A binder for the side of a helical bundle has to solve a mixed chemical problem: it must cover exposed nonpolar side chains while accommodating the charged groups that lie among them. The target here is a four-helix bundle protein from Guyparkeria sp. SB14A, and the binder is a helical minibinder of 91 residues.

Target sequence: MNSRNFEKVEVWERAALLSAKVNCSLRSLWDPGFRDQIARAGASMLNNIAEGLSQESLMERNRFLTIASLSCSQLQACVHRGGDLGYFEKNQVADWFAETHEIVVMLGDLSDT

Starting binder sequence: SKEKKIKKKLNKFYEEAVEELEEAVKEGDFDKILLVRKNFFEKVRKFAKKNDVSDELYIKKLEKFFKKARKKLKELQKEKDDDDKKKKKKD

Predicted structure:
Amino acid sequence: MNSRNFEKVEVWERAALLSAKVNCSLRSLWDPGFRDQIARAGASMLNNIAEGLSQESLMERNRFLTIASLSCSQLQACVHRGGDLGYFEKNQVADWFAETHEIVVMLGDLSDT
Amino acid sequence: SKEKKIKKKLNKFYEEAVEELEEAVKEGDFDKILLVRKNFFEKVRKFAKKNDVSDELYIKKLEKFFKKARKKLKELQKEKDDDDKKKKKKD
Repeated sequence: MNSRNFEKVEVWERAALLSAKVNCSLRSLWDPGFRDQIARAGASMLNNIAEGLSQESLMERNRFLTIASLSCSQLQACVHRGGDLGYFEKNQVADWFAETHEIVVMLGDLSDT
Repeated sequence: SKEKKIKKKLNKFYEEAVEELEEAVKEGDFDKILLVRKNFFEKVRKFAKKNDVSDELYIKKLEKFFKKARKKLKELQKEKDDDDKKKKKKD
């Protein structure tokens, strides 16, 4: 197993755990529109990472990973907005903001040749 | 108890996923290795939602599996590297 394979496993696992943690913190939130928006961004991120990592074509891989990166950036924007709205604790917002940023960087690294 | 039954079912999901992971690593099938992780994630997510599993137990089970999966991959890769070295010595 080379280092690229470990990076592929790591990015998906980090995204999955992030999505699970965010969804848990939204469980009691009374704003269903916000809950749906952030949950959809997370699901899109996960599905597109998984699809991209299963592609043999570099072009198709990069297409899915680009969509995943955009979805992750949308999730990051939602996290920031949720912090502004008082839905999330300040330290939680900081952690999730950093994690989404790192996932975007990892996706960019996997897209490079 | 309900909590005991939930933990027992989650442990069954975990053990089955670890077994599938070990098989995929022995075969060297990276796509299957990714698929086992995805299937475990979805299975636990659906079960946790349907059975009102506490957030703590849900997240802890995911973390446990991901940590185990990484450890198992490293162990099996090391065993394959050692076996390859033995074959090269015979040649």

Binder helices 2 and 3 lie across target residues Val9, Trp12, Leu17 and Leu53, with salt bridges to the target's Glu13, Lys21 and Arg27. All structures here are computed, and every verdict on binding comes from a prediction for the interface, not from measurement. Each step edits the best design so far, called the parent sequence, and is compared with it.

The first step is D31L, in binder helix 2, where the aspartate only grazes target Leu53. The edit is predicted to improve binding and is carried forward. Leucine packs against target Ser54, and binder Leu34 gains contact with target Trp12. A nonpolar side chain probably suits the edge of this hydrophobic patch better than a carboxylate, which is costly to strip of water.

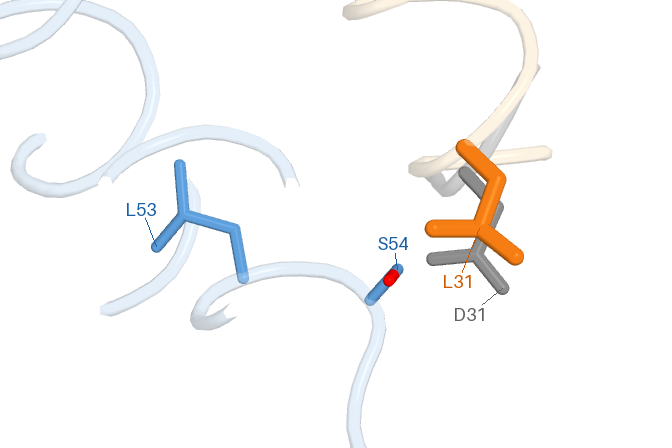
D31L beside target Leu53 and Ser54, with the old side chain in gray, the new one in orange and target residues in blue. Here and below, any dashes link polar atoms that lie close in one sampled model; a bond that most other predictions lack is treated as absent in the text.

In helix 3, L73M replaces a leucine that rests on target Phe6 and Val9. The variant is predicted to bind more tightly and becomes the parent sequence. Methionine keeps those partners and also reaches target Met1, plausibly because its side chain is longer and more flexible.

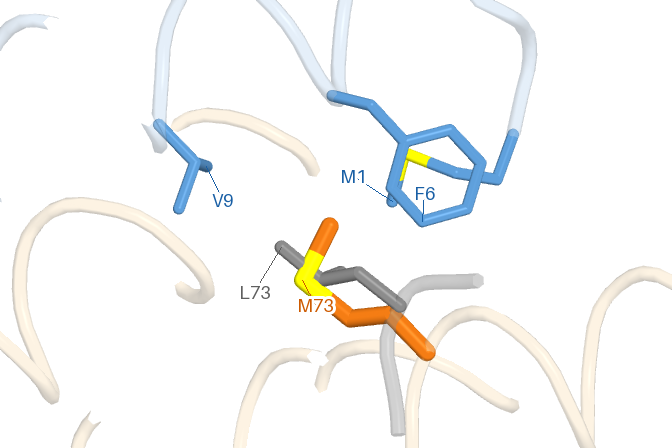
L73M with target Met1, Phe6 and Val9.

D55A removes an aspartate at the start of helix 3 that packs against target Cys24 and forms a salt bridge with target Arg27. This is predicted to impair binding severely, and the edit is dropped. The model no longer places the binder with confidence. Alanine may offer too little contact here, or too little support for the first turn of the helix.

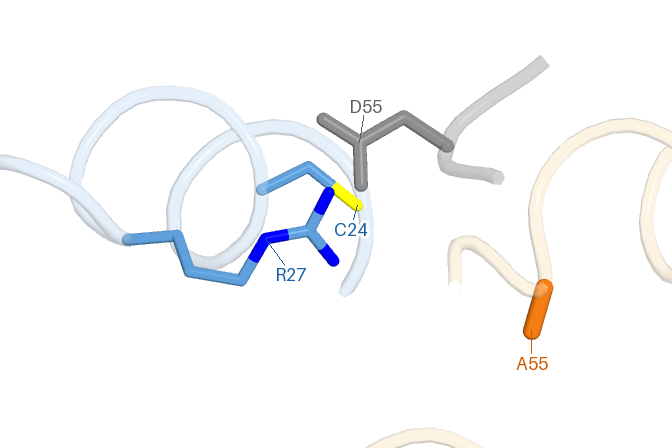
D55A laid onto the earlier design's pose, with target Cys24 and Arg27.

The next step is F30H+I59D. Binder Phe30 covers target Asn5, Lys8 and Val9, while binder Ile59 lies against target Ala20, Lys21 and Cys24. The pair is predicted to bind much more weakly and is rejected. No reliable arrangement of the complex emerges. Both edits put polar groups into nonpolar packing sites, a likely cause, although their effects cannot be separated.

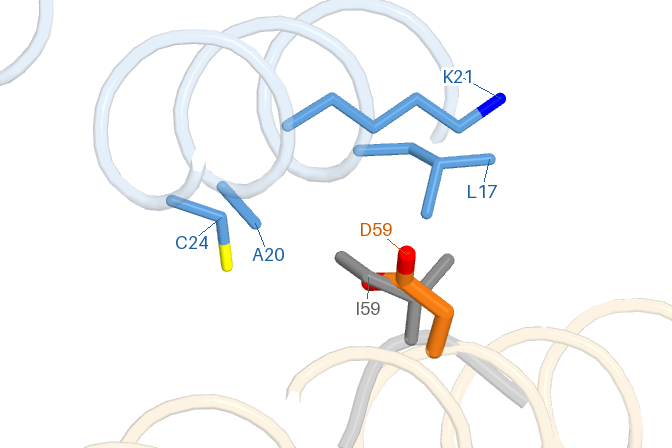
I59D laid onto the earlier design's pose, with target Leu17, Ala20, Lys21 and Cys24.

R70K exchanges one positive side chain for another in helix 3, where the arginine pairs with target Glu13. Predicted binding is essentially unchanged, so arginine stays. Lysine loses the salt bridge and merely brushes target Glu10, which suggests that this ion pair contributes little in the current parent sequence.

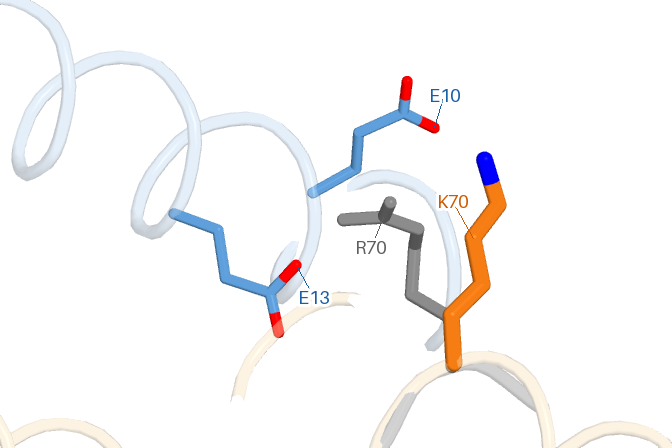
R70K with target Glu10 and Glu13.

Y58I alters a helix 3 tyrosine that lies over target Ala20 and Cys24. The edit is predicted to impair binding greatly and is discarded. Isoleucine makes no lasting contact with the target. Hydrophobicity alone thus seems insufficient: reaching these small target residues probably takes the length and breadth of the ring.

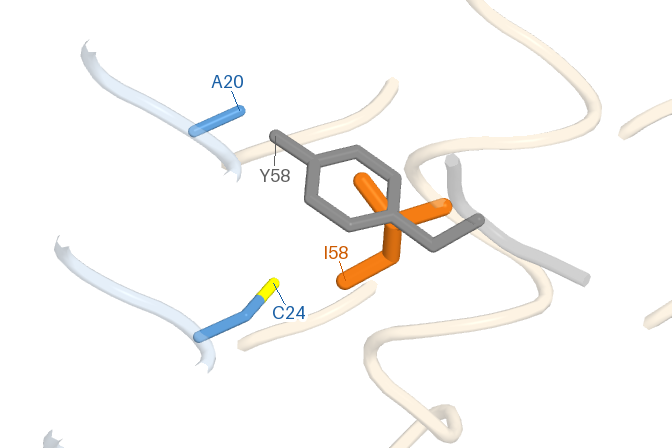
Y58I with target Ala20 and Cys24.

In R37L+L76H, the helix 2 arginine packs against target Val9, Trp12 and Glu13 and forms a salt bridge with the glutamate; binder Leu76 has no steady target partner. Together the edits are predicted to improve binding, and both enter the parent sequence. Leu37 keeps the packing without the salt bridge, His76 stays clear of the target, and binder Phe30 gains contact with target Leu53. A better nonpolar fit at position 37 is a plausible explanation, but neither edit is tested alone.

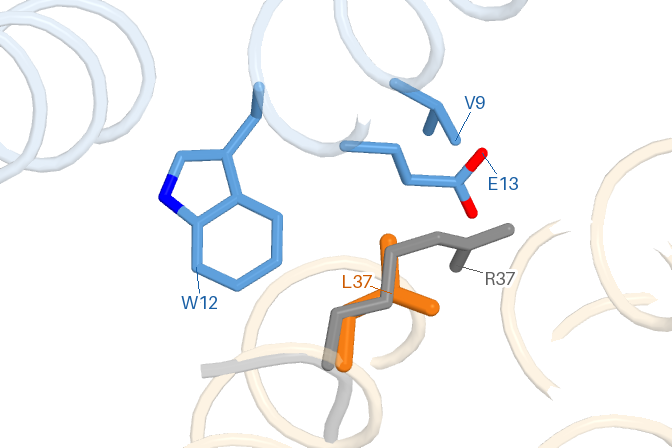
R37L with target Val9, Trp12 and Glu13.

E63D+F66Y changes the middle of helix 3. Binder Glu63 lies against target Leu17 and pairs with target Lys21, and binder Phe66 sits on target Trp12, Glu13 and Ala16. This variant is predicted to bind more weakly and is set aside. The shorter Asp63 loses the salt bridge and hardly reaches Leu17. Tyr66 leaves Trp12 and Ala16, instead hydrogen bonding to target Glu10 and packing against target Glu13 and Arg14. Binder Phe41 also loses target Leu46. New contacts, including a salt bridge from binder Arg70 to Glu10, apparently fail to repay these losses, and either edit could be responsible.

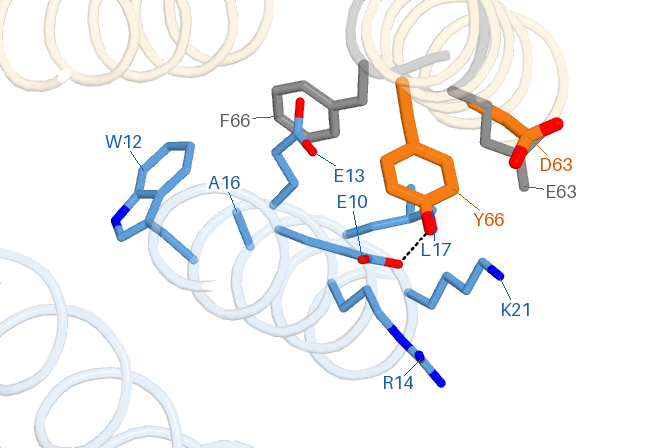
E63D+F66Y with target Glu10, Trp12, Glu13, Arg14, Ala16, Leu17 and Lys21.

I33V+D55P shortens a helix 2 isoleucine that touches target Met1 and replaces the aspartate that meets target Cys24 and Arg27. The prediction is about level with the parent sequence, which is retained. Val33 only skims target Met1 and Val9, while Pro55 packs against Cys24 and Arg27. The salt bridge therefore appears dispensable in this variant. Aspartate and proline both suit the start of a helix and both touch these target residues, which may explain why they fare better than alanine.

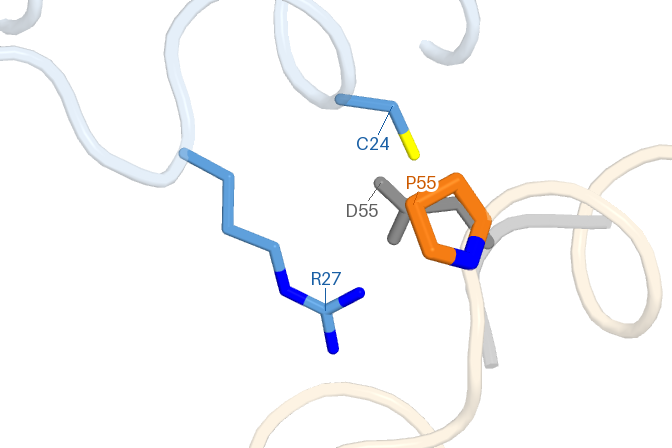
D55P with target Cys24 and Arg27.

F41Y adds a hydroxyl to the helix 2 ring that contacts target Trp12, Ala16 and Leu46. It is predicted to leave binding much as it was, and is not kept. Tyrosine holds the same partners, so the ring is probably the useful part. Elsewhere, binder Leu34 loses contact with target Leu53.

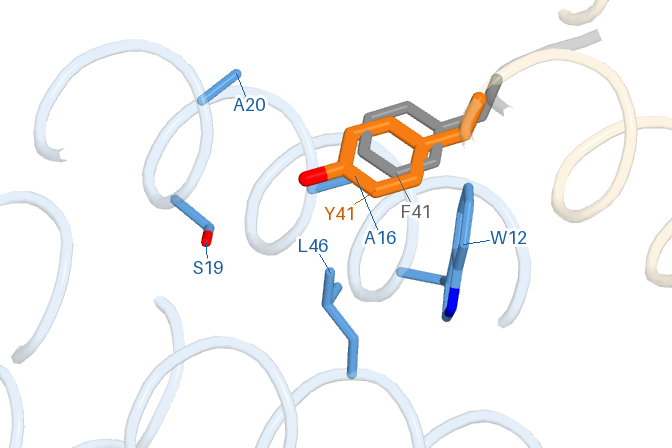
F41Y with target Trp12, Ala16, Ser19, Ala20 and Leu46.

G28D gives a side chain to a loop glycine that lies just within reach of target Met1. No clear change in binding is predicted, and glycine remains. Aspartate grazes target Asn5. Binder Gln77 and Arg70 gain contacts while binder Ile33 and Leu34 lose some, shifts that may offset one another.

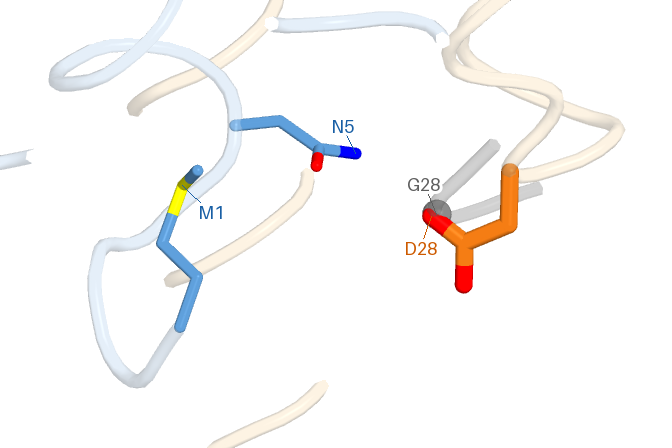
G28D with target Met1 and Asn5.

G28D+K80M combines that loop edit with one in helix 3; both original residues make only glancing contact with target Met1. Predicted binding stays about the same, and neither edit is adopted. Asp28 now packs against Met1 and hydrogen bonds to its backbone, while Met80 finds no steady partner. A hydrogen bond to a presumably mobile chain end may be worth little.

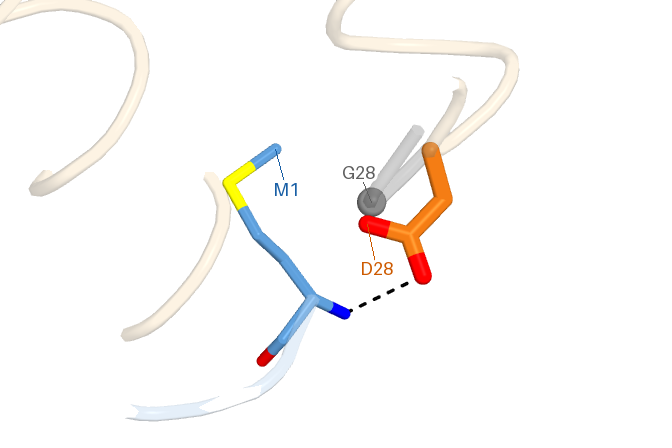
G28D with target Met1.

E22D+F41Y pairs an edit in helix 1, where the glutamate has no regular target contact, with the change to the ring on target Trp12, Ala16 and Leu46. The variant is predicted to bind about as well as the parent sequence and is passed over. Asp22 also stays off the target, and Tyr41 preserves the ring's packing.

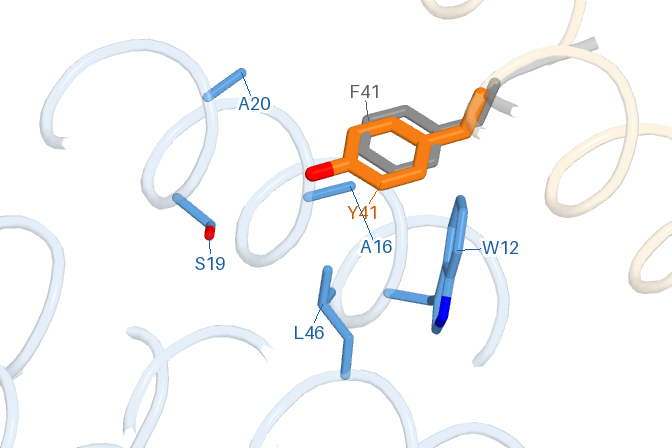
F41Y, from E22D+F41Y, with target Trp12, Ala16, Ser19, Ala20 and Leu46.

G28D+F41Y brings together the edits at the glycine near target Met1 and the phenylalanine on target Trp12, Ala16 and Leu46. The combination has no appreciable predicted effect and is not retained. Asp28 brushes target Asn5 and Tyr41 keeps the ring's partners, with no sign that the edits cooperate.

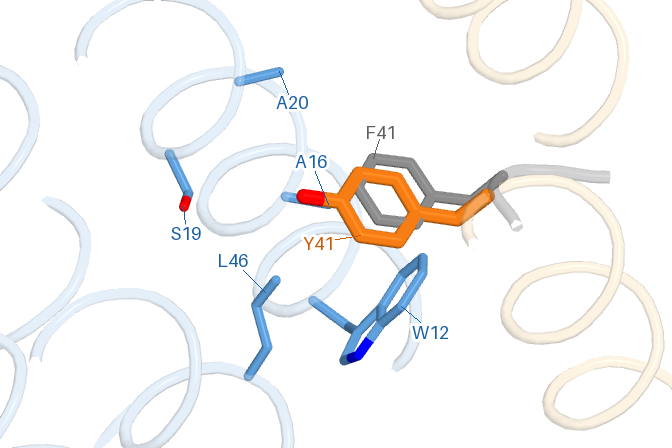
F41Y, from G28D+F41Y, with target Trp12, Ala16, Ser19, Ala20 and Leu46.

K38M removes the charge from a helix 2 lysine lying against target Trp12 and Ala50. Binding is predicted to hold steady, so lysine is kept. Methionine touches the same residues, suggesting that the hydrocarbon portion of lysine already does the work.

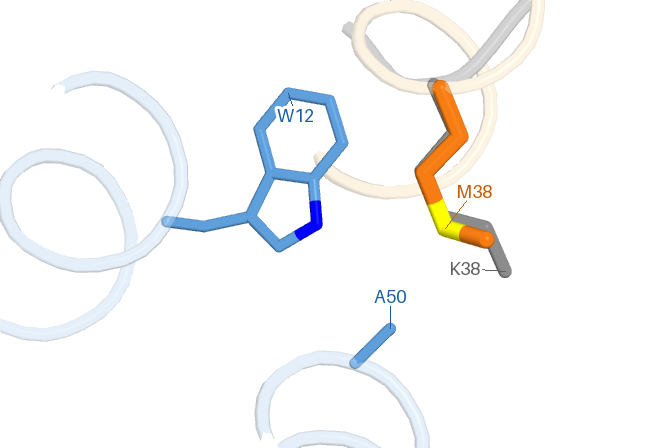
K38M with target Trp12 and Ala50.

S54D changes the binder's own Ser54, a loop residue with no persistent target contact. The edit is predicted to be neutral and is left out. Aspartate likewise finds no partner on the target.

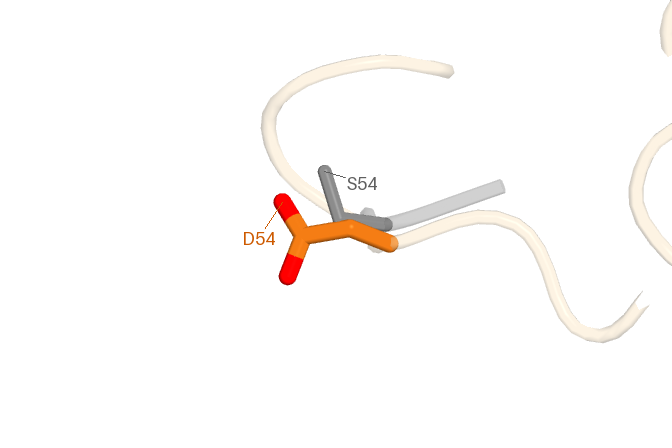
S54D, with no target residue close enough to be drawn.

K61A trims a helix 3 lysine that does not engage the target. Predicted binding scarcely moves, and the parent sequence stands. Alanine makes no steady contact either, consistent with a position outside the interface.

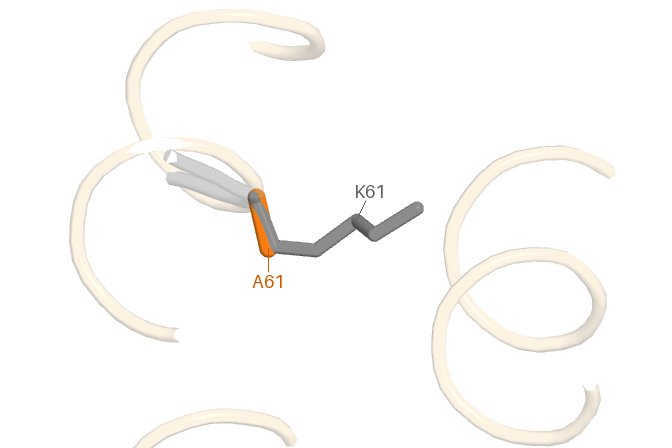
K61A, with no target residue near enough to be shown.

The best design overall carries D31L+L73M+R37L+L76H. It is predicted to bind much more tightly than the starting design, with a confidently modelled interface.

Final binder sequence: SKEKKIKKKLNKFYEEAVEELEEAVKEGDFLKILLVLKNFFEKVRKFAKKNDVSDELYIKKLEKFFKKARKKMKEHQKEKDDDDKKKKKKD

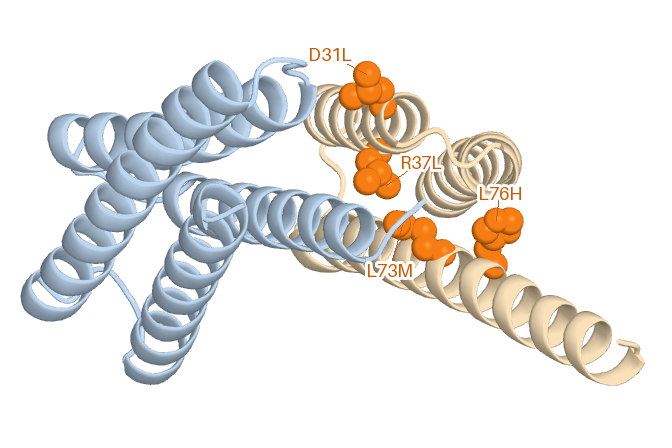
The whole final complex, with the target in pale blue, the binder in pale orange and side chains that differ from the start as orange spheres.

For this target, the predictions favor broad nonpolar coverage. Around target Val9 and Trp12, they favor binder Phe30, Leu34, Leu37 and Phe66, a phenylalanine or tyrosine at position 41, and a long chain such as lysine or methionine at 38. Leucine at 31 and methionine at 73 extend the coverage toward target Ser54 and Met1. Near target Ala20 and Cys24, the favored binder residues are a large ring at 58, a hydrophobic side chain at 59, and aspartate or proline at 55, with Glu63 reaching target Lys21. The support for positions 30, 37, 59, 63 and 66, and for proline at 55, comes from paired edits and is less certain, while Leu34 is never varied.

The predictions argue against alanine at 55, isoleucine at 58, polar replacements at 30 and 59 together, and the combination of Asp63 with Tyr66. Individual salt bridges to target Glu13 and Arg27 appear replaceable, and edits at the rim near position 28 or away from the interface bring no clear predicted gain.